# Minibinder replacements against an archaeal nitroreductase domain-containing protein

Target, a nitroreductase domain-containing protein from Archaea: MDVVDAIKIRRAKRAISDRPVEDEKIEALVEAARLSASCNNNQPWRIVIAKGPESLKMVKDGLSKGNVWATRAPVILVVLAKPSDDCQLSDRRDYYLFSTGLAIGQLELRATELGLIAHPIAGFDPLKIKQALGIPEEYVLITLVIVAYYSGDESLMSDKQKAIEPNRPERKPIGENFFLDRWGTPFH

Starting binder: SYYPFFDESDPNAELYRQLIERFGADGFVMADIAKAKGYSSEDIQALLALSDEEFDEVLDELADETID

Predicted starting complex, target first:
């Protein structure tokens, strides 16, 4: 699978399997994230790989009801960064979110290449999860990434979630987000 | 246990904290939605007045927690 195919295929699906993910595939995801660019090579991301039954329970207990589908996950990545570990530029460009986003973007494409779902979520109790896992307060829990095989089992999904599953959400027209040479001139 | 809301200068910070205390992780999600949508103190108080079932219905309707 080339990069263009991985970008076209990548989805944050919810109809996941509880099938274990092989350690070799987890290691491949870690390497994809690890090789990501960052401001001054600061590499601000800190990732807890929850794959054991106790750590998975601690993370799953913090999920919102909208993420009950994720209780089936065999692996959850707890994605953290401390703002001061990366560039904090005078114009409010705090790079810890940007550099970590680059790393997770690469990880998601590698997961797609390996036949896995990598699904970032926002709906959780970050304080409960950080306390359960012994994570220091200064680390921001940016996202949880659900890592699993696809099964098509929709039994933990709401009707709204089932309706969304088949199709990637629409992208804005190119000219709305991309400008050629000058602000507001549509790229095409 | 007391859950801090990150923006203590927000005039609705105490109401967001009450959502979190009552509803846990679902309270965090609703507080984020309310802040992003610019809900008034009256709107948040109306959310706090919902039954658990009504709250779950409103949350299911409003939440878009996915990054795809």
């Amino acid at each position: 699978m080339d990069v263009v195919d991985a970008i076209k295929i990548r989805r944050a699906k919810r109809a996941i399997s509880d099938r274990p993910v092989e350690d070799e595939k987890i290691e491949a995801l870690v390497e994809a994230a690890r090789l990501s660019a960052s401001c001054n090579n600061n590499q601000p991301w800190r990732i807890v790989i929850a794959k054991g039954p106790e750590s998975l329970k601690m993370v799953k207990d913090g999920l919102s009801k909208g993420n009950v589908w994720a209780t089936r996950a065999p692996v959850i990545l707890v994605v953290l960064a401390k703002p001061s570990d990366d560039c904090q530029l005078s114009d409010r460009r705090d790079y810890y979110l940007f550099s970590t986003g680059l790393a997770i973007g690469q990880l998601e494409l590698r997961a797609t290449e390996l036949g896995l779902i990598a699904h970032p979520i926002a709906g959780f109790d970050p304080l409960k999860i950080k306390q359960a896992l012994g994570i220091p307060e200064e680390y921001v829990l940016i996202t949880l990434v659900i890592v699993a095989y696809y099964s098509g089992d929709e039994s933990l999904m709401s009707d709204k979630q089932k309706a969304i599953e088949p199709n990637r959400p629409e992208r804005k027209p190119i000219g709305e987000n991309f400008f050629l040479d000058r602000w507001g001139t549509p790229f095409h | 246990s007391y859950y801090p809301f990150f923006d203590e200068s927000d005039p609705n910070a105490e109401l967001y904290r009450q959502l979190i205390e009552r509803f846990g992780a679902d309270g965090f999600v609703m507080a984020d939605i309310a802040k992003a949508k610019g809900y008034s103190s009256e709107d948040i108080q109306a959310l706090l007045a919902l039954s658990d079932e009504e709250f779950d219905e409103v949350l299911d309707e409003l939440a878009d927690e996915t990054i795809d």

All structures and outcomes here are computed predictions, not measurements.

## Trial 1: Glu65 to Leu, Ile67 to Met, Asp68 to Asn

Grafting Leu65, Met67 and Asn68 onto the starting binder loosens its predicted grip. In the binder's tail, Leu65 trades a hydrogen bond to the target's Asn67 for packing on Ala122, while Met67 still rests on the target's Pro120. Neutral Asn68 gives up the salt bridges to the target's Arg10 and Arg11, a plausible cost.

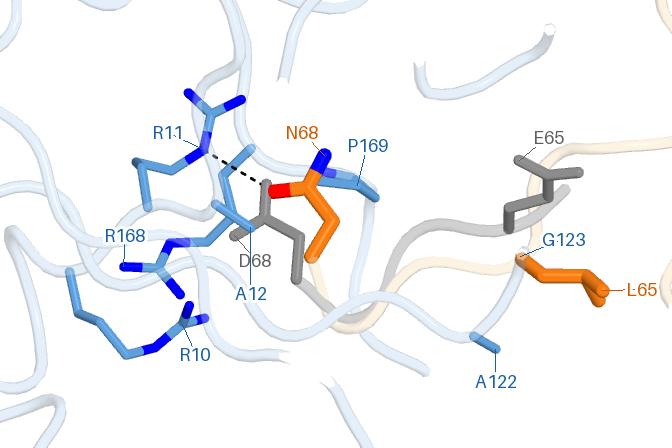
Asp68 to Asn and Glu65 to Leu near the target's Arg10, Arg11 and Ala122, with old side chains gray, new ones orange and target residues blue. Here and below, any dashes link polar atoms that lie close in one sampled model; the discussion ignores those that don't recur across predictions.

## Trial 2: Asp56 to Gln, Thr66 to Asn

With Gln56 and Asn66, the target is expected to be held more tightly. Gln56, in helix 4, packs on the target's Lys65 without aspartate's salt bridge. Thr66 only grazed the target's Arg14, whereas Asn66 packs on its Ile164. The binder's Glu65 also settles against the target's Ile121 and Ala122, so a better-seated tail may explain the gain. Both replacements enter the running best.

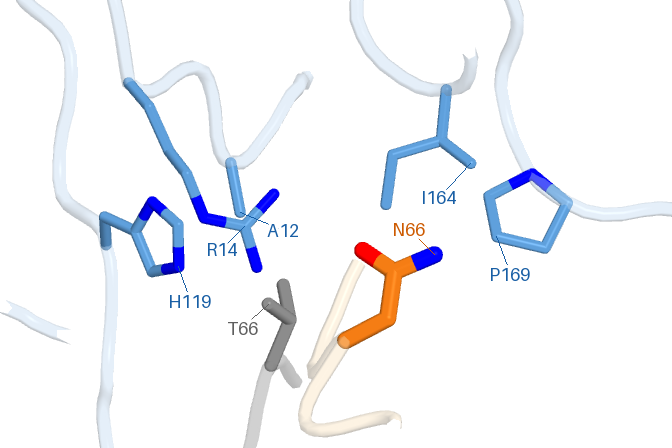
Thr66 to Asn near the target's Arg14, Ile164 and Pro169.

## Trial 3: Ala25 to Leu, Glu61 to Trp, Ile67 to Val

With Leu25, Trp61 and Val67, predicted binding drops sharply, and no reliable complex emerges. Ala25, in helix 2, sat against the target's Ser64, Phe124 and Asp125, where leucine may not fit. The changes in helix 4 and the tail could also contribute.

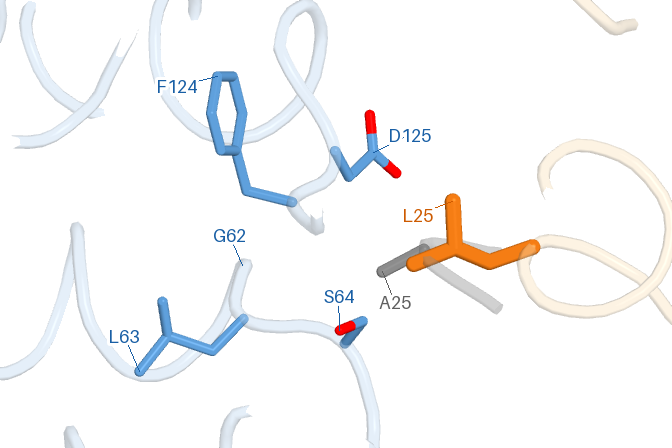
Ala25 to Leu near the target's Ser64, Phe124 and Asp125.

## Trial 4: Ala63 to Gln, Asn66 to Val

Introducing Gln63 and Val66 seems to hurt modelled binding. Gln63 keeps the main-chain hydrogen bond to the target's Lys160. Val66 packs on the target's Pro169 instead of Ile164, perhaps a poorer seat for the tail.

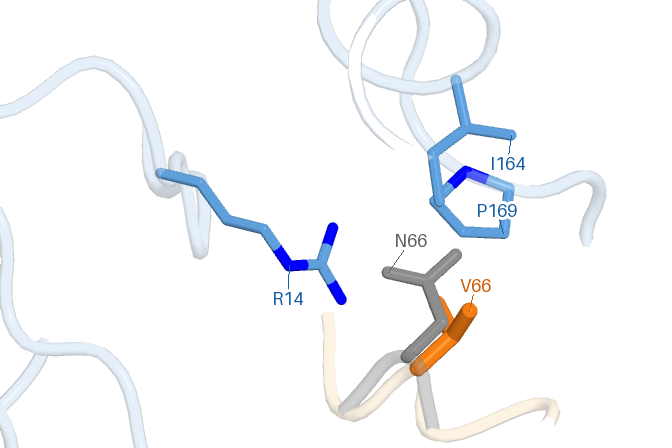
Asn66 to Val near the target's Ile164 and Pro169.

## Trial 5: Glu65 to Met, Asn66 to Ser

For Met65 with Ser66, the prediction is much weaker binding than the running best. Glu65 hydrogen-bonded to the target's Arg14, Asn67, Ala122 and Gly123, whereas methionine only packs on Ala122. Short Ser66 loses the target's Ile164. Both losses probably loosen the tail.

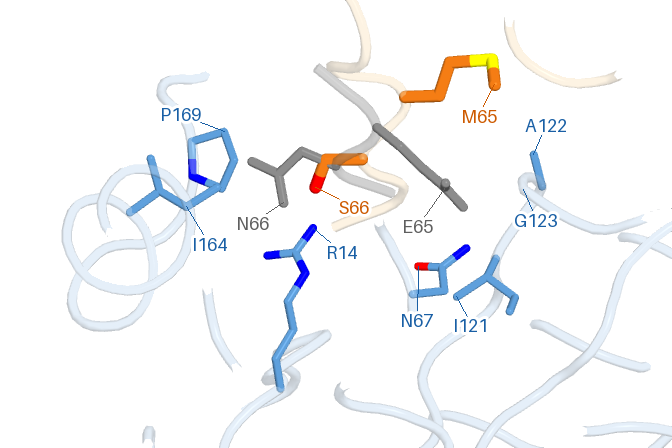
Glu65 to Met and Asn66 to Ser near the target's Asn67, Ala122 and Ile164.

## Trial 6: Phe5 to Tyr, Ala63 to Pro, Ile67 to Pro

When you put Tyr5, Pro63 and Pro67 into the binder, predicted affinity falls steeply. Tyr5 merely brushes the target's Pro126. Pro63 loses the bond to the target's Lys160, though the binder's Leu62 picks one up. Pro67 leaves the target's Pro120 and Ile121 for His119, and the binder's Glu65 loses its bond to the target's Asn67. Proline's rigid ring may distort the tail.

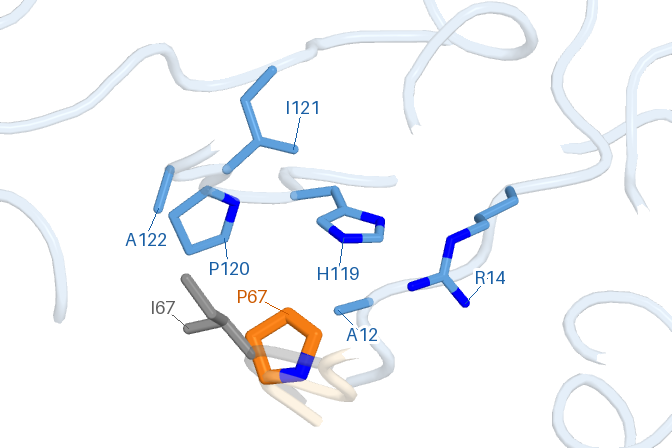
Ile67 to Pro near the target's His119, Pro120 and Ile121.

## Trial 7: Phe5 to Tyr, Ala63 to Val

Grafting Tyr5 and Val63 onto the running best leaves its predicted grip about the same. Tyr5 packs on the target's Leu127, where phenylalanine had no stable contact. Val63 keeps the main-chain bond to the target's Lys160, while the binder's Glu61 loses its own. These changes may offset each other, and neither replacement is kept.

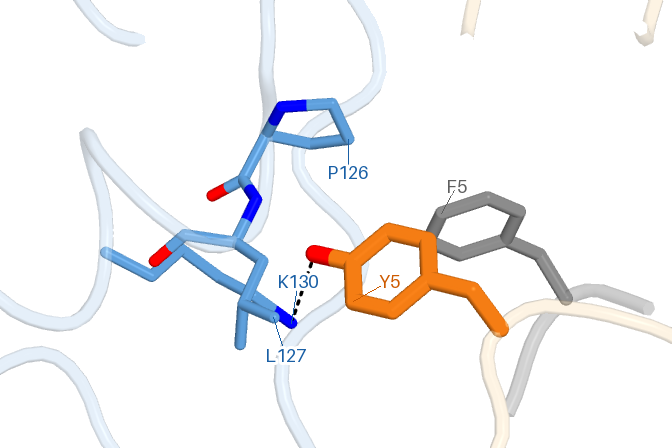
Phe5 to Tyr near the target's Pro126, Leu127 and Lys130.

## Trial 8: Asp26 to Asn, Glu65 to Pro, Asp68 to Asn

Should Asn26, Pro65 and Asn68 be adopted, the target is expected to be held far more weakly. The complex cannot be modelled with confidence. Asp26 paired with the target's Lys65, and Asp68 with its Arg10 and Arg11. Neutral amides cannot form those salt bridges, nor can proline reproduce Glu65's hydrogen bonding.

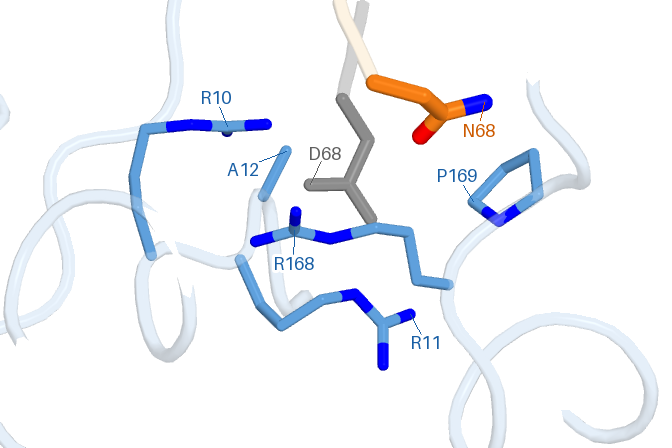
Asp68 to Asn near the target's Arg10, Arg11 and Ala12.

## Trial 9: Phe5 to Leu, Glu65 to Leu

With Leu5 and Leu65, predicted binding goes down. Neither residue at position 5 makes lasting contact, which points toward Leu65: it packs on the target's Ala122 but loses glutamate's hydrogen bonds. Elsewhere, the binder's Asp26 loses its salt bridge, and its Glu61 and Ala63 release the target's Lys160.

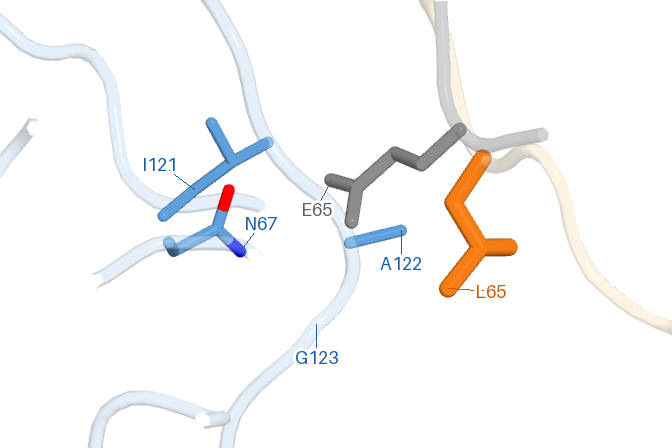
Glu65 to Leu near the target's Asn67, Ile121, Ala122 and Gly123.

## Trial 10: Asp64 to Thr, Glu65 to Arg, Asp68 to Gly

Introducing Thr64, Arg65 and Gly68 appears to hurt modelled binding badly, leaving no dependable pose. Asp64 hardly touched the target's Lys160, so the other replacements are likelier causes. Arg65 reverses a charge near the target's Arg14, and Gly68 removes the acidic side chain facing its Arg10 and Arg11.

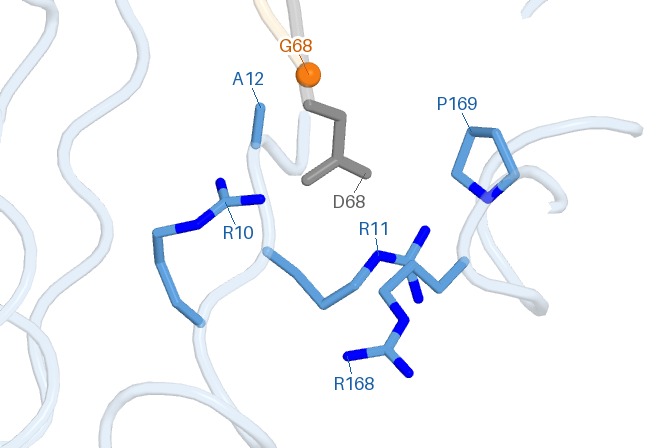
Asp68 to Gly near the target's Arg10, Arg11 and Pro169.

## Trial 11: Ala25 to Leu, Asn66 to Ser, Ile67 to His

For Leu25, Ser66 and His67, the prediction is greatly weakened binding, with the binder's placement uncertain. Leucine may again crowd the space by the target's Phe124. Serine shortens the side chain that reached the target's Ile164, and histidine brings polarity to its Pro120 and Ile121. Their effects cannot be separated.

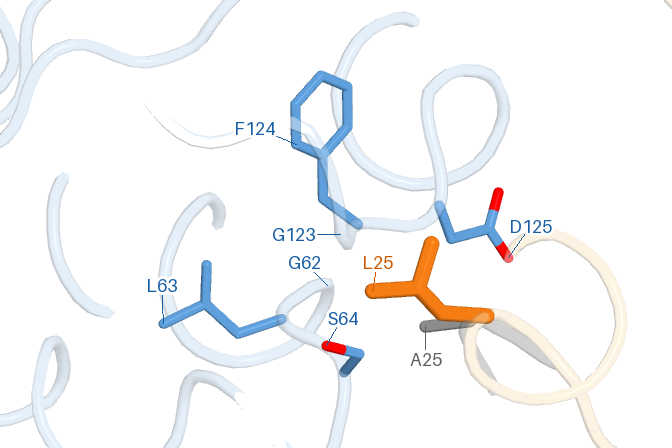
Ala25 to Leu, laid onto the earlier design's pose, near the target's Ser64, Phe124 and Asp125.

## Trial 12: Pro4 to Tyr, Phe5 to Val, Asp26 to Tyr

When you put Tyr4, Val5 and Tyr26 into the binder, predicted affinity plunges, and no convincing complex forms. Pro4 and Phe5 had little contact to lose. Asp26 gripped the target's Lys65 by both salt bridge and hydrogen bond, making bulky, uncharged Tyr26 the main suspect.

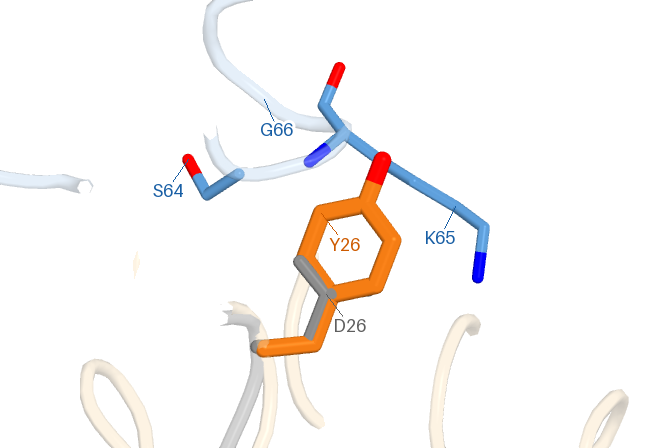
Asp26 to Tyr, laid onto the earlier design's pose, near the target's Ser64, Lys65 and Gly66.

## Trial 13: Glu61 to Arg, Glu65 to Arg, Ile67 to Thr

Grafting Arg61, Arg65 and Thr67 onto the running best greatly loosens its predicted grip. Arg61 loses the target's Lys160, and Arg65 retains only the main-chain bond to its Arg14. Thr67 swaps packing for hydrogen bonds to the target's His119 and Pro120. Added positive charge probably suits this basic region poorly.

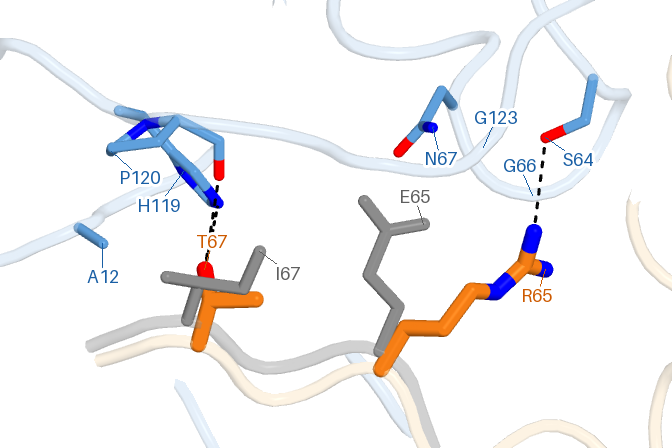
Glu65 to Arg and Ile67 to Thr near the target's Asn67, His119 and Pro120.

## Trial 14: Glu65 to Asp, Asp68 to Gln

Should Asp65 and Gln68 be adopted, the modelled hold on the target becomes much weaker. Asp65 keeps the charge but bonds to the target's Ser64 instead of its Asn67, and loses Ile121. Gln68 reaches the target's Arg10 and Arg171 through its main chain but forms no salt bridges. The binder's Asn66 also leaves the target's Ile164, suggesting a shifted tail.

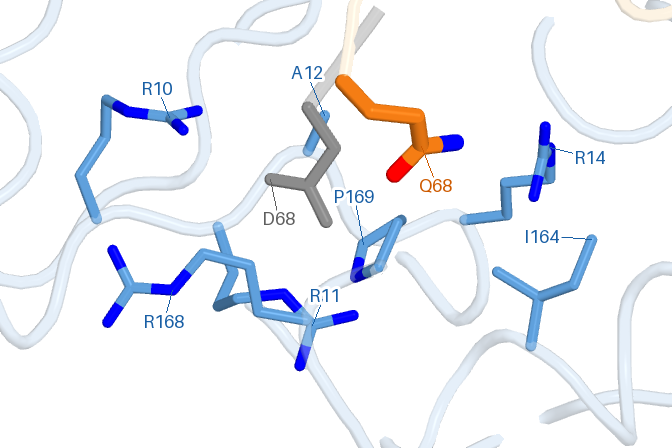
Asp68 to Gln near the target's Arg10, Arg11 and Pro169.

## Trial 15: Tyr2 to Arg, Phe5 to Asn, Phe28 to Ala

With Arg2, Asn5 and Ala28, predicted binding goes up. Tyr2 and Phe5, in the N-terminal loop, had no stable contacts. Arg2 now forms a salt bridge with the target's Asp94. Asn5 hydrogen-bonds to the target's Lys130 and the backbone of Leu141, and packs on Pro126, Val140 and Leu141.

In helix 2, Ala28 gives up phenylalanine's packing on the target's Asp125, Pro126 and Leu127, possibly making room for the loop. No replacement can be credited alone, and all three enter the running best.

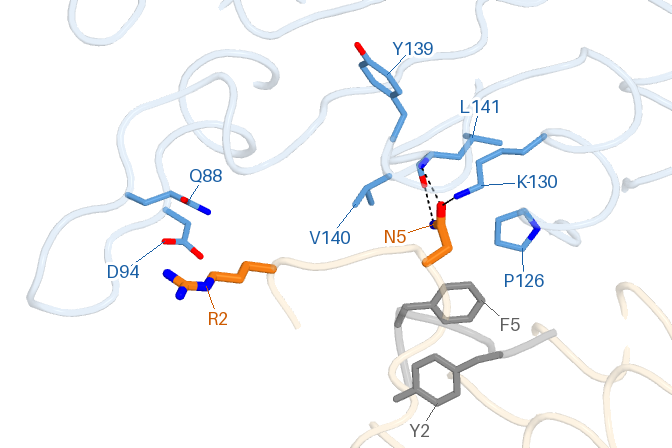
Phe5 to Asn and Tyr2 to Arg near the target's Asp94, Lys130 and Leu141.

## Trial 16: Pro4 to Lys, Ile20 to His

Introducing Lys4 and His20 seems to hurt modelled binding. His20, in helix 1, gains a hydrogen bond to the target's Asp125, which isoleucine only grazed. However, Lys4 makes no stable contact, and the binder's Asn5 loses the target's Val140 and Leu141. Proline may have held that loop in shape.

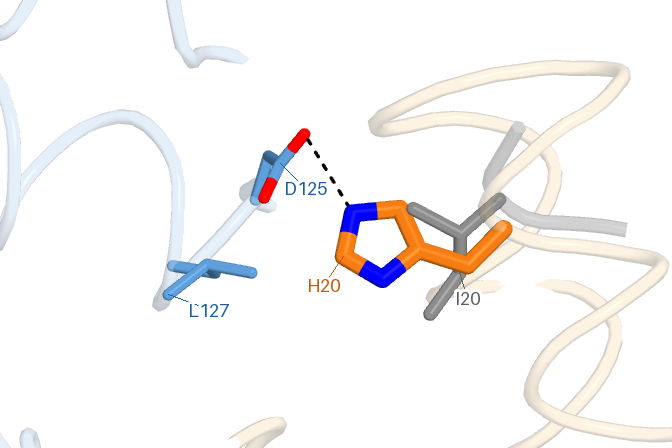
Ile20 to His near the target's Asp125 and Leu127.

## Trial 17: Tyr3 to Gln, Glu65 to Asp, Asp68 to Glu

For Gln3, Asp65 and Glu68, the prediction is far weaker binding than the running best. Position 3 barely contacts the target either way, and Glu68 preserves aspartate's salt bridges. Asp65 loses glutamate's hydrogen bonds and packing, perhaps because it is too short. The binder's Asn5 also loses its bonds to the target's Lys130 and Leu141.

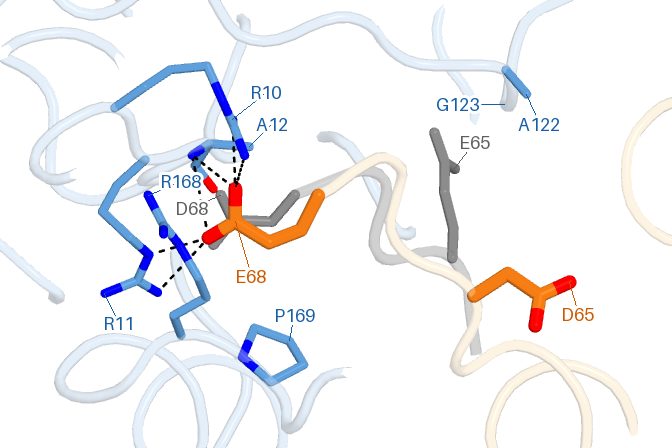
Asp68 to Glu and Glu65 to Asp near the target's Arg10, Arg11 and Ala122.

## The final design

The overall best comes from trial 15 and carries Tyr2 to Arg, Phe5 to Asn, Phe28 to Ala, Asp56 to Gln and Thr66 to Asn. Its interface is modelled with confidence, and it is predicted to bind better than the starting binder.

Final binder: SRYPNFDESDPNAELYRQLIERFGADGAVMADIAKAKGYSSEDIQALLALSDEEFQEVLDELADENID

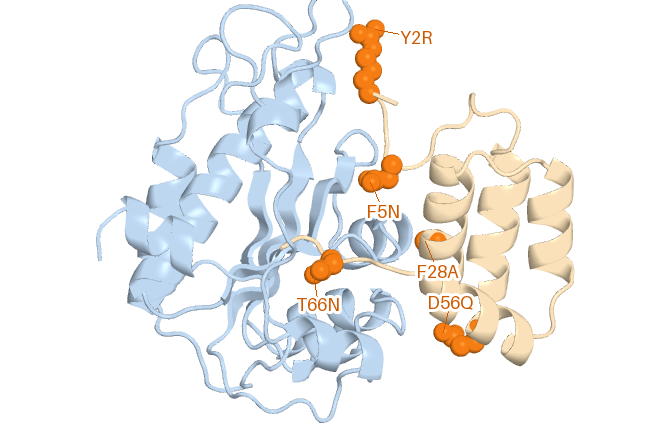
The final complex, with the target pale blue, the binder pale orange and side chains that differ from the start as orange spheres.

## What this target wants

The predictions favor an acidic binder tail. Glu65 bonds to the target's Asn67, Ala122 and Gly123, and every variant replacing it fares worse, even with aspartate. Asp68 pairs with the target's Arg10 and Arg11. Between them, Asn66 packs on the target's Ile164, and hydrophobic Ile67 on its Pro120 and Ile121. Binder positions 60 and 63 hold the target's Lys160 through their main chains.

In helix 2, the predictions favor small Ala25 against the target's Phe124, Val29 on its Gly123, and acidic Asp26 facing its Lys65. At the N-terminus, they favor Arg2 by the target's Asp94 and polar Asn5 by its Lys130 and Leu141, alongside Ala28.

They argue against bulk at binder positions 25 and 26, proline or positive charge in the tail, and loss of the acids at 26, 65 and 68. Because replacements always came in groups, these preferences remain inferences.